The binder covers a long, mostly helical surface of an OmpH family outer membrane protein from an unclassified Bacteroidota. One stretch of this surface is rich in lysines and acidic residues, while the other exposes aromatic and aliphatic side chains. All structures here are computer models, and every effect on binding is predicted from them rather than measured.

Target sequence: MKKIVLILLAIFCYVAPTSAQRFAYVDTEYILGKMPEYASAQKQLDLLAQEWQKDIEKKKAEIQKLKSDYEAEKIFLVDEVKKQRLSAIDLKEKDLAKFQKDKFGVNGELFKKRQELIKPIQDKIFDAIQKVAKDNALDFIFDKAGSVSMLFTNPKYDRSDEVLEEMGITPSEDKKGNSNNSGGDPDLPDESPKN

Starting binder sequence: DKSILEILEEMMDEIFAEIKEKEKKLREVRELIDKTKDKKEKKKLKKQAKKIEKSIKELEKILSIVEKIQIEVLIHMPW

Modelled complex:
């Protein structure tokens, strides 16, 4: 009887939980906003999109002129020529729709270019996050900018600036919820008020 | 499940198809205007043609807005 109780007590002590899971979160939208590579990628995509939009507007204007000319001239045209004019307009509209889809459609050129530019940035952030997790013995790091609904987040668990520092980026003034210089300047040799 | 990019592309296709249908109807009404001699009936058809023209212009504005949204989504979409 007493030997069984001692065995059960030993098993209980051996399997008793002694640690809580350790977690943090990051804000990948904030992190991306501090990365020069991301700003450069966005600008490159924007310039490329502007160039293709200009081409589309030019093609739209050409089509609109052909339609307007047809309406003004159609009273003077035989049916064969009317058919040819309308068919030519339809072909140009098809070519424009194809151009739009090729550039901006699902799996189009802009989408593929974005993937090409963003992948090395993703890899850099993920490597930094893994280093931060390892250095701080964290089991989970959540993305505040992700699909997880976080109704309240304690800033104590925010590791975003640490991820930036791991990538060699000095965090500027904190903009996540407060961009003013209130409280907690650690470099003041002067008397700072207690907050 | 459809992505936001697939939804936008479907919206653009539907708007474009509606514009093309209305353009076809507009051409039919304009042919009737040319063939109609009764002054009262011709005026009615011209009013109908103007309503269709206005509807096409509004759809073209909507299509342009959706095209701009598509591009902004492509550039700024989360990863």
């Amino acid at each position: 009887m007493k030997k069984i109780v001692l065995i059960l007590l030993a098993i209980f002590c051996y399997v008793a939980p002694t640690s809580a899971q350790r977690f943090a979160y990051v804000d990948t939208e904030y992190i991306l906003g501090k990365m020069p590579e991301y700003a450069s990628a966005q600008k490159q995509l924007d310039l490329l999109a502007q160039e293709w939009q200009k081409d589309i507007e030019k093609k739209k204007a050409e089509i609109q002129k052909l339609k307007s000319d047809y309406e003004a001239e159609k009273i003077f045209l035989v049916d064969e020529v009317k058919k040819q004019r309308l068919s030519a307009i339809d072909l140009k509209e098809k070519d424009l729709a194809k151009f739009q889809k090729d550039k901006f459609g699902v799996n189009g050129e802009l989408f593929k270019k974005r993937q090409e530019l963003i992948k090395p940035i993703q890899d850099k952030i993920f490597d930094a996050i893994q280093k931060v997790a390892k250095d701080n013995a964290l089991d989970f790091i959540f993305d505040k900018a992700g699909s997880v609904s976080m109704l309240f987040t304690n800033p104590k668990y925010d590791r975003s600036d640490e991820v930036l520092e791991e990538m060699g980026i000095t965090p500027s003034e904190d903009k996540k919820g407060n961009s003013n210089n209130s409280g907690g300047d650690p470099d003041l040799p002067d008397e700072s008020p207690k907050n | 499940d459809k992505s936001i990019l697939e939804i936008l592309e479907e919206m653009m296709d539907e708007i474009f198809a509606e514009i093309k249908e209305k353009e076809k109807k507009l051409r039919e009404v304009r042919e009737l205007i040319d063939k109609t001699k009764d002054k009262k009936e011709k005026k009615k058809l011209k009013k109908q043609a103007k309503k269709i023209e206005k509807s096409i212009k509004e759809l073209e504005k909507i299509l342009s807005i959706v095209e701009k949204i598509q591009i902004e989504v492509l550039i700024h979409m989360p990863w």

The design is a 79-residue minibinder with two helices. Helix 1 runs from target Phe111 and Val106 along the charged stretch toward target Glu71. Helix 2 returns across target Phe104 and Leu110, ending in a short loop beside target Arg114. Each variant is built on, and compared with, the best design so far, called the parent sequence.

## Variant 1: Gln70Tyr + Met77Phe

The Gln70Tyr + Met77Phe substitutions are predicted to reduce affinity sharply. In helix 2, Tyr70 keeps the glutamine's packing and backbone hydrogen bond with target Phe104 but loses the hydrogen bond to target Gln100. In the loop, Met77 lies against target Phe111 and Arg114, whereas Phe77 finds no lasting partner. Rigid rings may fit poorly where flexible side chains sat, though either mutation could be responsible. Neither is kept.

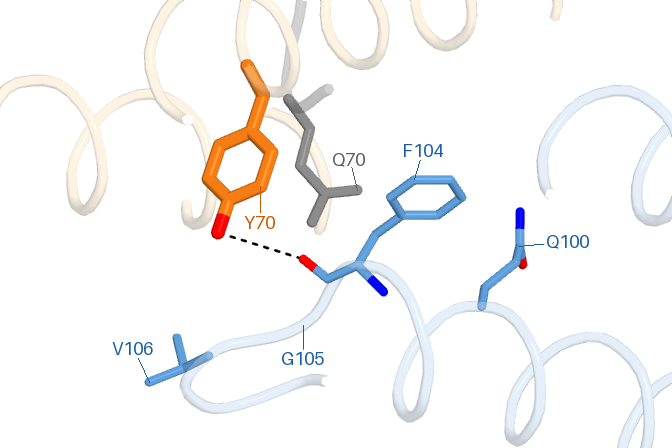
Gln70Tyr, with the old side chain in gray, the new one in orange, and target Gln100, Phe104, Gly105 and Val106 in blue. Dashes in these pictures mark polar contacts in a single prediction; the text follows the consensus of the predictions, so the two can differ.

## Variant 2: Arg27Val + Asp34Tyr

The Arg27Val + Asp34Tyr variant is modelled to bind about as tightly as the parent sequence. On helix 1, Arg27 rests on target Leu86, which the shorter valine only grazes. Binder Asp34 just reaches target Lys74, and the tyrosine makes no stable contact. These contacts seem to contribute little, and the parent sequence stays.

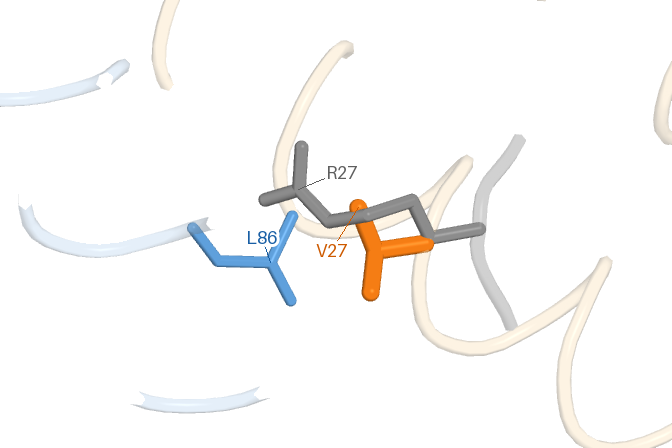
Arg27Val beside target Leu86.

## Variant 3: Glu67Gln + Leu74Met

Engineered into helix 2, Glu67Gln + Leu74Met preserves predicted binding. Gln67 gives up the salt bridge to target Lys60. Met74 loses target Phe104 but still meets target Leu110 and Phe111, with its backbone hydrogen-bonded to target Arg114. Gains elsewhere, including a salt bridge from binder Glu9 to target Lys101, may offset the losses. The pair is not carried forward.

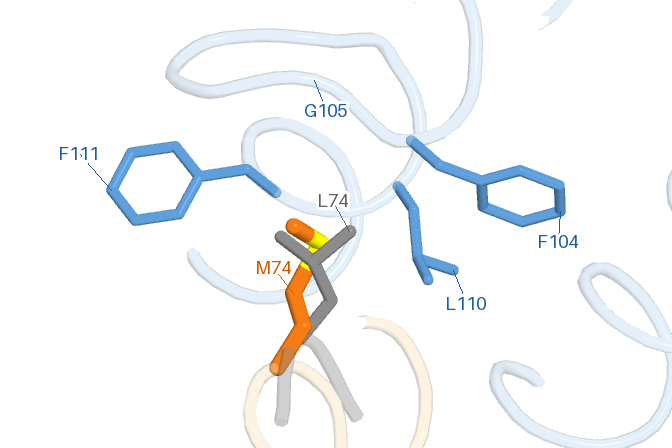
Leu74Met among target Phe104, Gly105, Leu110 and Phe111.

## Variant 4: Glu9Phe + Ile71Ser

Glu9Phe + Ile71Ser leaves the predicted hold on the target much looser. Phe9 still leans on target Lys101, but a ring cannot replace the glutamate's hydrogen bond to the target Val106 backbone, and binder Asp13 loses its salt bridge to that lysine. On helix 2, the small, polar serine gives up the packing of Ile71 against target Gln53 and Phe104. Both mutations plausibly contribute, and both are dropped.

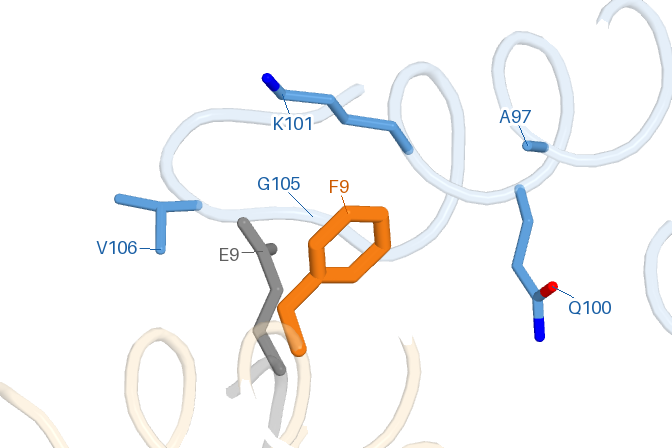
Glu9Phe near target Ala97, Gln100, Lys101 and Val106.

## Variant 5: Glu23Asp

The Glu23Asp substitution enhances computed affinity. Either acid pairs with target Lys67 and sits near the like charge of target Glu93, so the local contacts do not explain the gain. Along helix 1, however, binder Phe16 now meets target Ala97, and binder Arg27 and Asp34 form salt bridges with target Asp90 and Lys74. The bridges from binder Lys20 and Glu67 to target Glu93 and Lys60 disappear. The shorter side chain may let the helix settle differently. Asp23 joins the parent sequence.

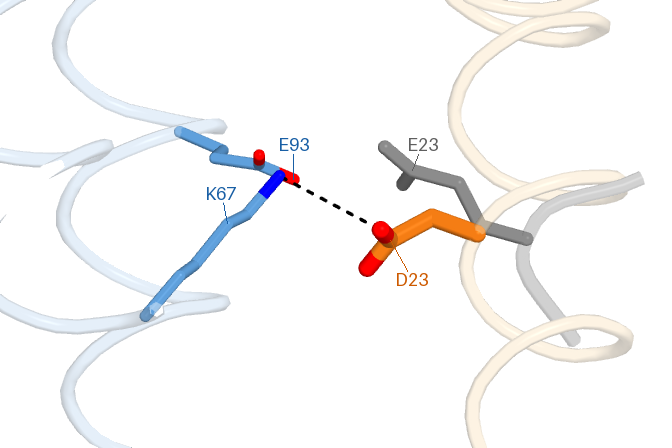
Glu23Asp with target Lys67 and Glu93.

## Variant 6: Asp13Asn + Met77Phe

The complex with the Asp13Asn + Met77Phe variant is predicted to be less tight than with the parent sequence. Neutral Asn13 cannot keep the salt bridge to target Lys101. Phe77 retains the contacts with target Arg114 but leaves target Phe111. The cost cannot be divided between the mutations, and neither is retained.

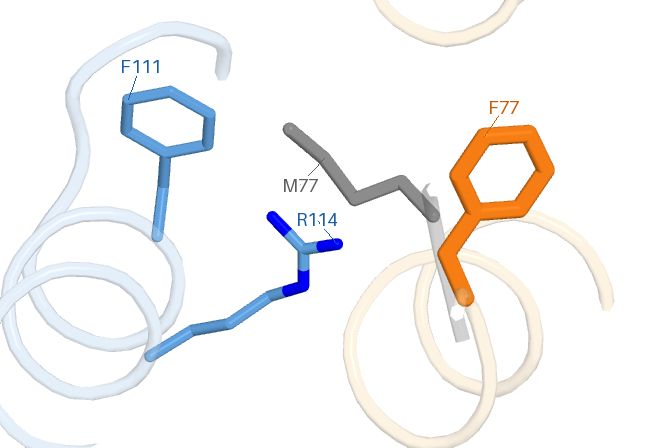
Met77Phe beside target Phe111 and Arg114.

## Variant 7: Gln70Ile + Trp79Leu

Introduced together, Gln70Ile + Trp79Leu is expected to preserve binding. Ile70 stays against target Phe104 without the glutamine's hydrogen bonds. At the binder's C terminus, Leu79 touches target Thr28 and Leu32, giving up the tryptophan's hydrogen bond to that threonine and its reach to target Gln122 and Ile125. New hydrogen bonds from binder Glu67 to target Gln53 and Gln100 may compensate. The parent sequence is unchanged.

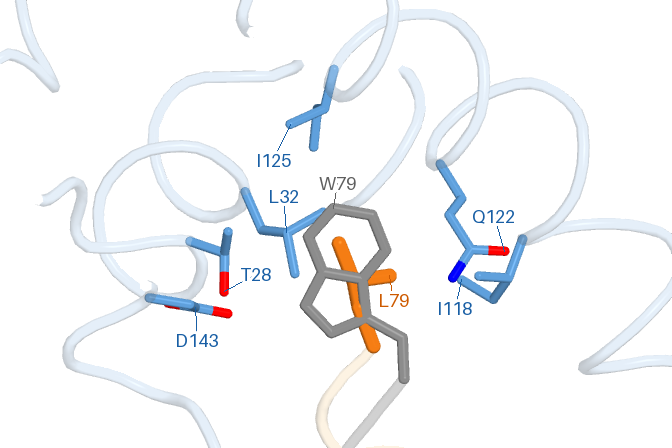
Trp79Leu with target Thr28, Leu32, Ile118, Gln122 and Ile125.

## Variant 8: Leu5Phe + Pro78Leu

Leu5Phe + Pro78Leu leaves the modelled grip far weaker. Leu5, early in helix 1, contacts target Phe111, while Phe5 lies on target Gly105 and Val106 instead. In the loop, Pro78 hardly engages the target, and Leu78 adds packing with target Glu29 and a backbone hydrogen bond to target Gln122. Meanwhile binder Gln70 loses its hydrogen bonds, suggesting that the new contacts come at the expense of the fit around target Phe104. The pair is discarded.

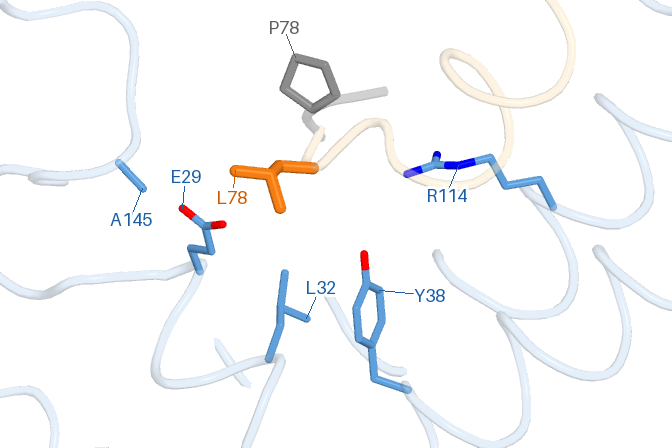
Pro78Leu near target Glu29, Leu32, Tyr38 and Arg114.

## Variant 9: Glu67Lys

The Glu67Lys substitution reduces predicted affinity. The binder's glutamate lies against target Phe104, whereas the lysine moves onto target Gln100 and brings a positive charge close to target Lys60. Binder Met12 and Gln70 also lose contacts with target Gln100. Since an uncharged glutamine is tolerated here in variant 3, repulsion is a likelier cause than removal of the acid. Glu67 stays.

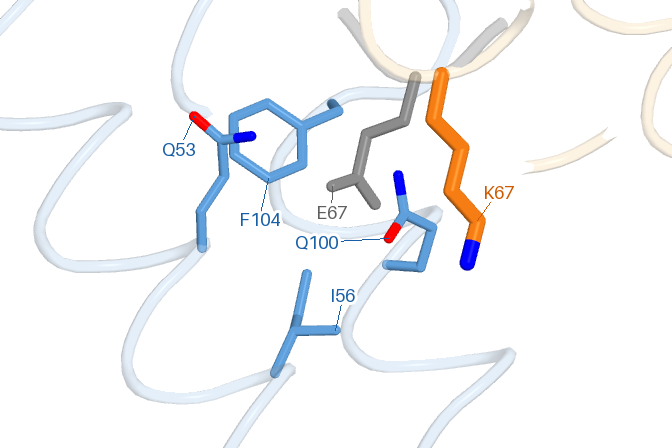
Glu67Lys among target Gln53, Ile56, Gln100 and Phe104.

## Variant 10: Leu5Phe + Asp23Ala

The Leu5Phe + Asp23Ala variant is computed to bind far less tightly than the parent sequence. Phe5 again trades target Phe111 for Gly105 and Val106, and Ala23 has no charge to offer target Lys67. Both variants containing Phe5 fare badly, which casts suspicion on the ring, but the lost salt bridge could matter as well. Neither mutation is kept.

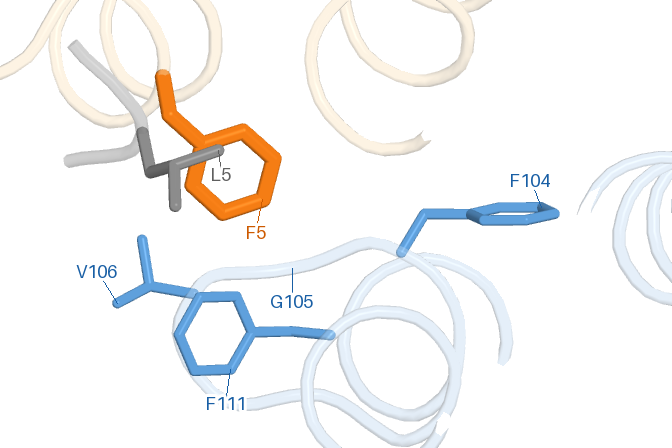
Leu5Phe with target Phe104, Gly105, Val106 and Phe111.

## Variant 11: Gln70Phe + Ile75Trp

Built into helix 2, Gln70Phe + Ile75Trp greatly loosens predicted binding. Phe70 spreads over target Phe104, Gly105 and Val106 but makes no hydrogen bonds. Trp75 reaches target Tyr38 and Ala41 and hydrogen-bonds to target Gln42, while losing the isoleucine's contact with target Asp46 and its backbone bond to target Arg114. The added bulk may keep the helix from seating well, even though the rings touch more residues. The parent sequence stands.

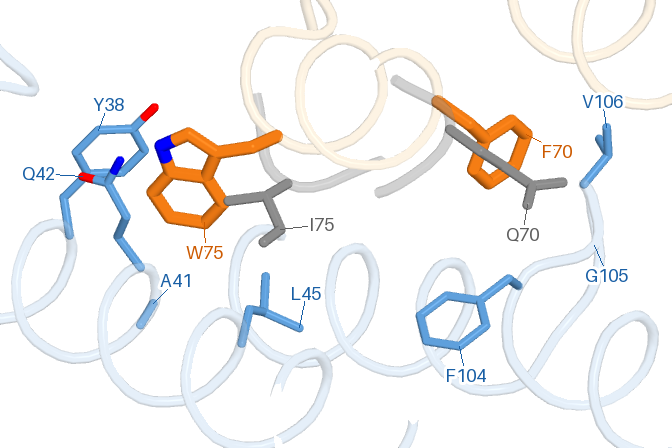
Ile75Trp and Gln70Phe with target Tyr38, Ala41, Gln42, Leu45, Phe104 and Val106.

## Variant 12: Leu5Ala

Leu5Ala leaves the computed hold about as it was. The alanine no longer reaches target Phe111 and only brushes target Val106, while binder Ile71 picks up target Leu110. The leucine's contact therefore looks dispensable. If Phe5 is harmful, its bulk is the more probable reason. The parent sequence keeps Leu5.

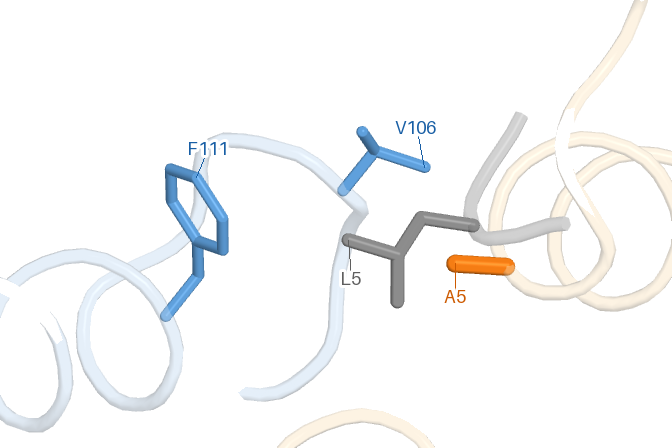
Leu5Ala near target Val106 and Phe111.

## Variant 13: Ile71Leu

The Ile71Leu substitution is predicted to lower affinity. Leucine keeps the contact with target Phe104 but loses target Gln53, as serine does in variant 4. Binder Met12 and Gln70 also give up contacts with target Gln100. Leucine and isoleucine are the same size, so this site apparently prefers the shape of a side chain branched at the beta carbon. Ile71 is retained.

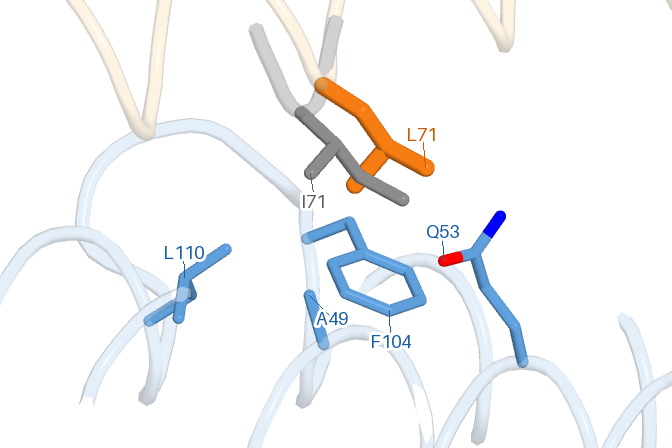
Ile71Leu among target Ala49, Gln53, Phe104 and Leu110.

## Variant 14: Phe16Met

The Phe16Met variant is modelled to bind as tightly as the parent sequence. The ring on helix 1 rests on target Ala97, which methionine only skims, and binder Glu67 exchanges packing against target Phe104 for a hydrogen bond to target Gln100. The small contact with alanine seems to be worth little. Phe16 remains.

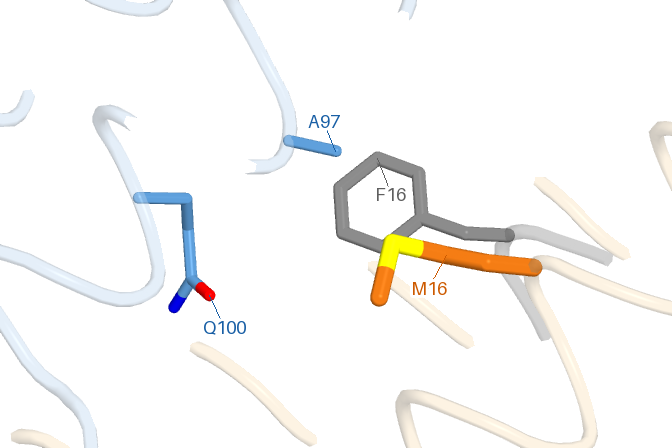
Phe16Met beside target Ala97 and Gln100.

## Variant 15: Arg27Tyr + Leu74Ile

Engineered into the parent sequence, Arg27Tyr + Leu74Ile tightens predicted binding. Tyr27 keeps the contact with target Leu86 and adds target Tyr70. The arginine's salt bridge to target Asp90 is lost, but binder Lys20 takes up that partner. Ile74 meets target Phe104, Leu110 and Phe111 just as leucine does, with the same backbone bond to target Arg114. The gain may come from the tyrosine covering more nonpolar surface, from a subtly better isoleucine fit, or from both. Both mutations enter the parent sequence.

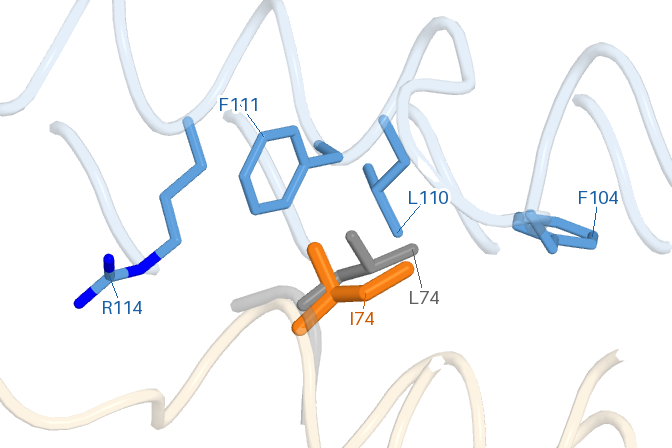
Leu74Ile with target Phe104, Leu110, Phe111 and Arg114.

## Variant 16: Glu6Asp

Glu6Asp leaves the expected hold essentially unchanged. Glu6 lies against target Val106, and aspartate, a methylene shorter, scarcely reaches it. Elsewhere, binder His76 gains a hydrogen bond to target Gln42. The lost packing appears to be minor or compensated, and the mutation is not adopted.

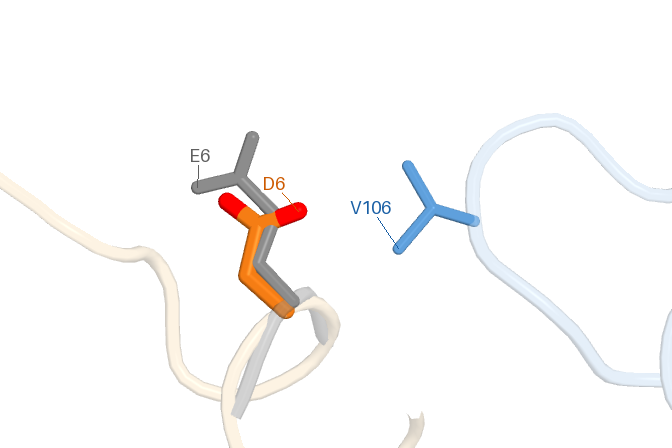
Glu6Asp beside target Val106.

## Variant 17: Asp23Glu

The Asp23Glu substitution, which restores the starting residue, is neutral for predicted affinity. The salt bridge to target Lys67 and the proximity to target Glu93 both persist, while binder Lys20 pairs with target Glu93 and moves away from target Lys94. The advantage of aspartate in variant 5 thus seems to depend on context, perhaps on the salt bridge made by Arg27, which is now a tyrosine. Asp23 stays.

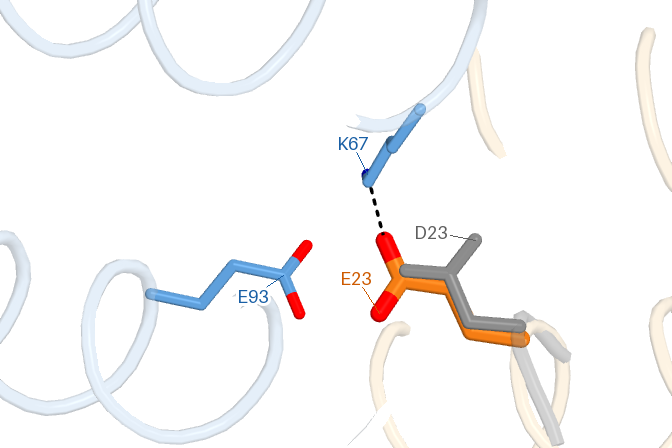
Asp23Glu with target Lys67 and Glu93.

## The resulting design

The best design carries Glu23Asp + Arg27Tyr + Leu74Ile. It is predicted to bind far better than the starting design, and its interface is modelled with confidence.

Final binder sequence: DKSILEILEEMMDEIFAEIKEKDKKLYEVRELIDKTKDKKEKKKLKKQAKKIEKSIKELEKILSIVEKIQIEVIIHMPW

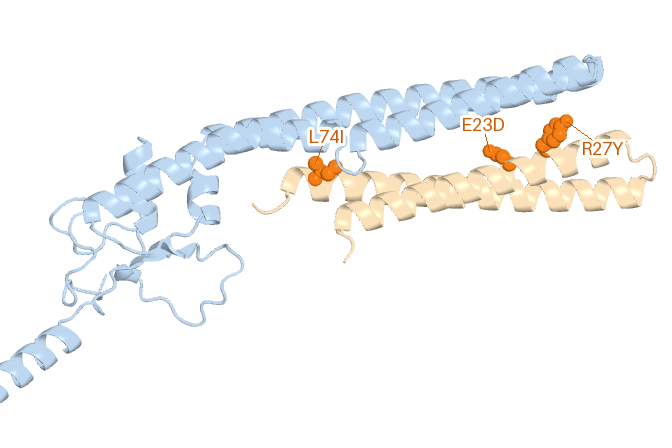
The final complex, with the target in pale blue, the binder in pale orange, and the side chains that differ from the start as orange spheres.

## What this target wants from a binder

The predictions favor aliphatic side chains on helix 2 and the loop, set against the patch formed by target Phe104, Leu110 and Phe111. Binder position 71 prefers isoleucine even to leucine, while position 74 accepts leucine, methionine or isoleucine. In the final model, binder Ile74, Ile75 and Met77 also offer their backbones to target Arg114. Position 70 suits glutamine and tolerates isoleucine.

Along helix 1, the favored pattern is complementary charge: acids at binder positions 13 and 23 face target Lys101 and Lys67, and binder Lys20 and Arg30 face target Asp90 and Glu71. Binder Glu9 hydrogen-bonds to the target Val106 backbone, and binder Tyr27 covers target Tyr70 and Leu86. Positions 5, 6, 16 and 79 accept smaller residues at little predicted cost.

The predictions argue against a positive charge at binder position 67, near target Lys60. They also discourage aromatic rings at positions 5, 9, 70, 75 and 77 and removal of the acids at 13 and 23, though that evidence comes only from paired mutations.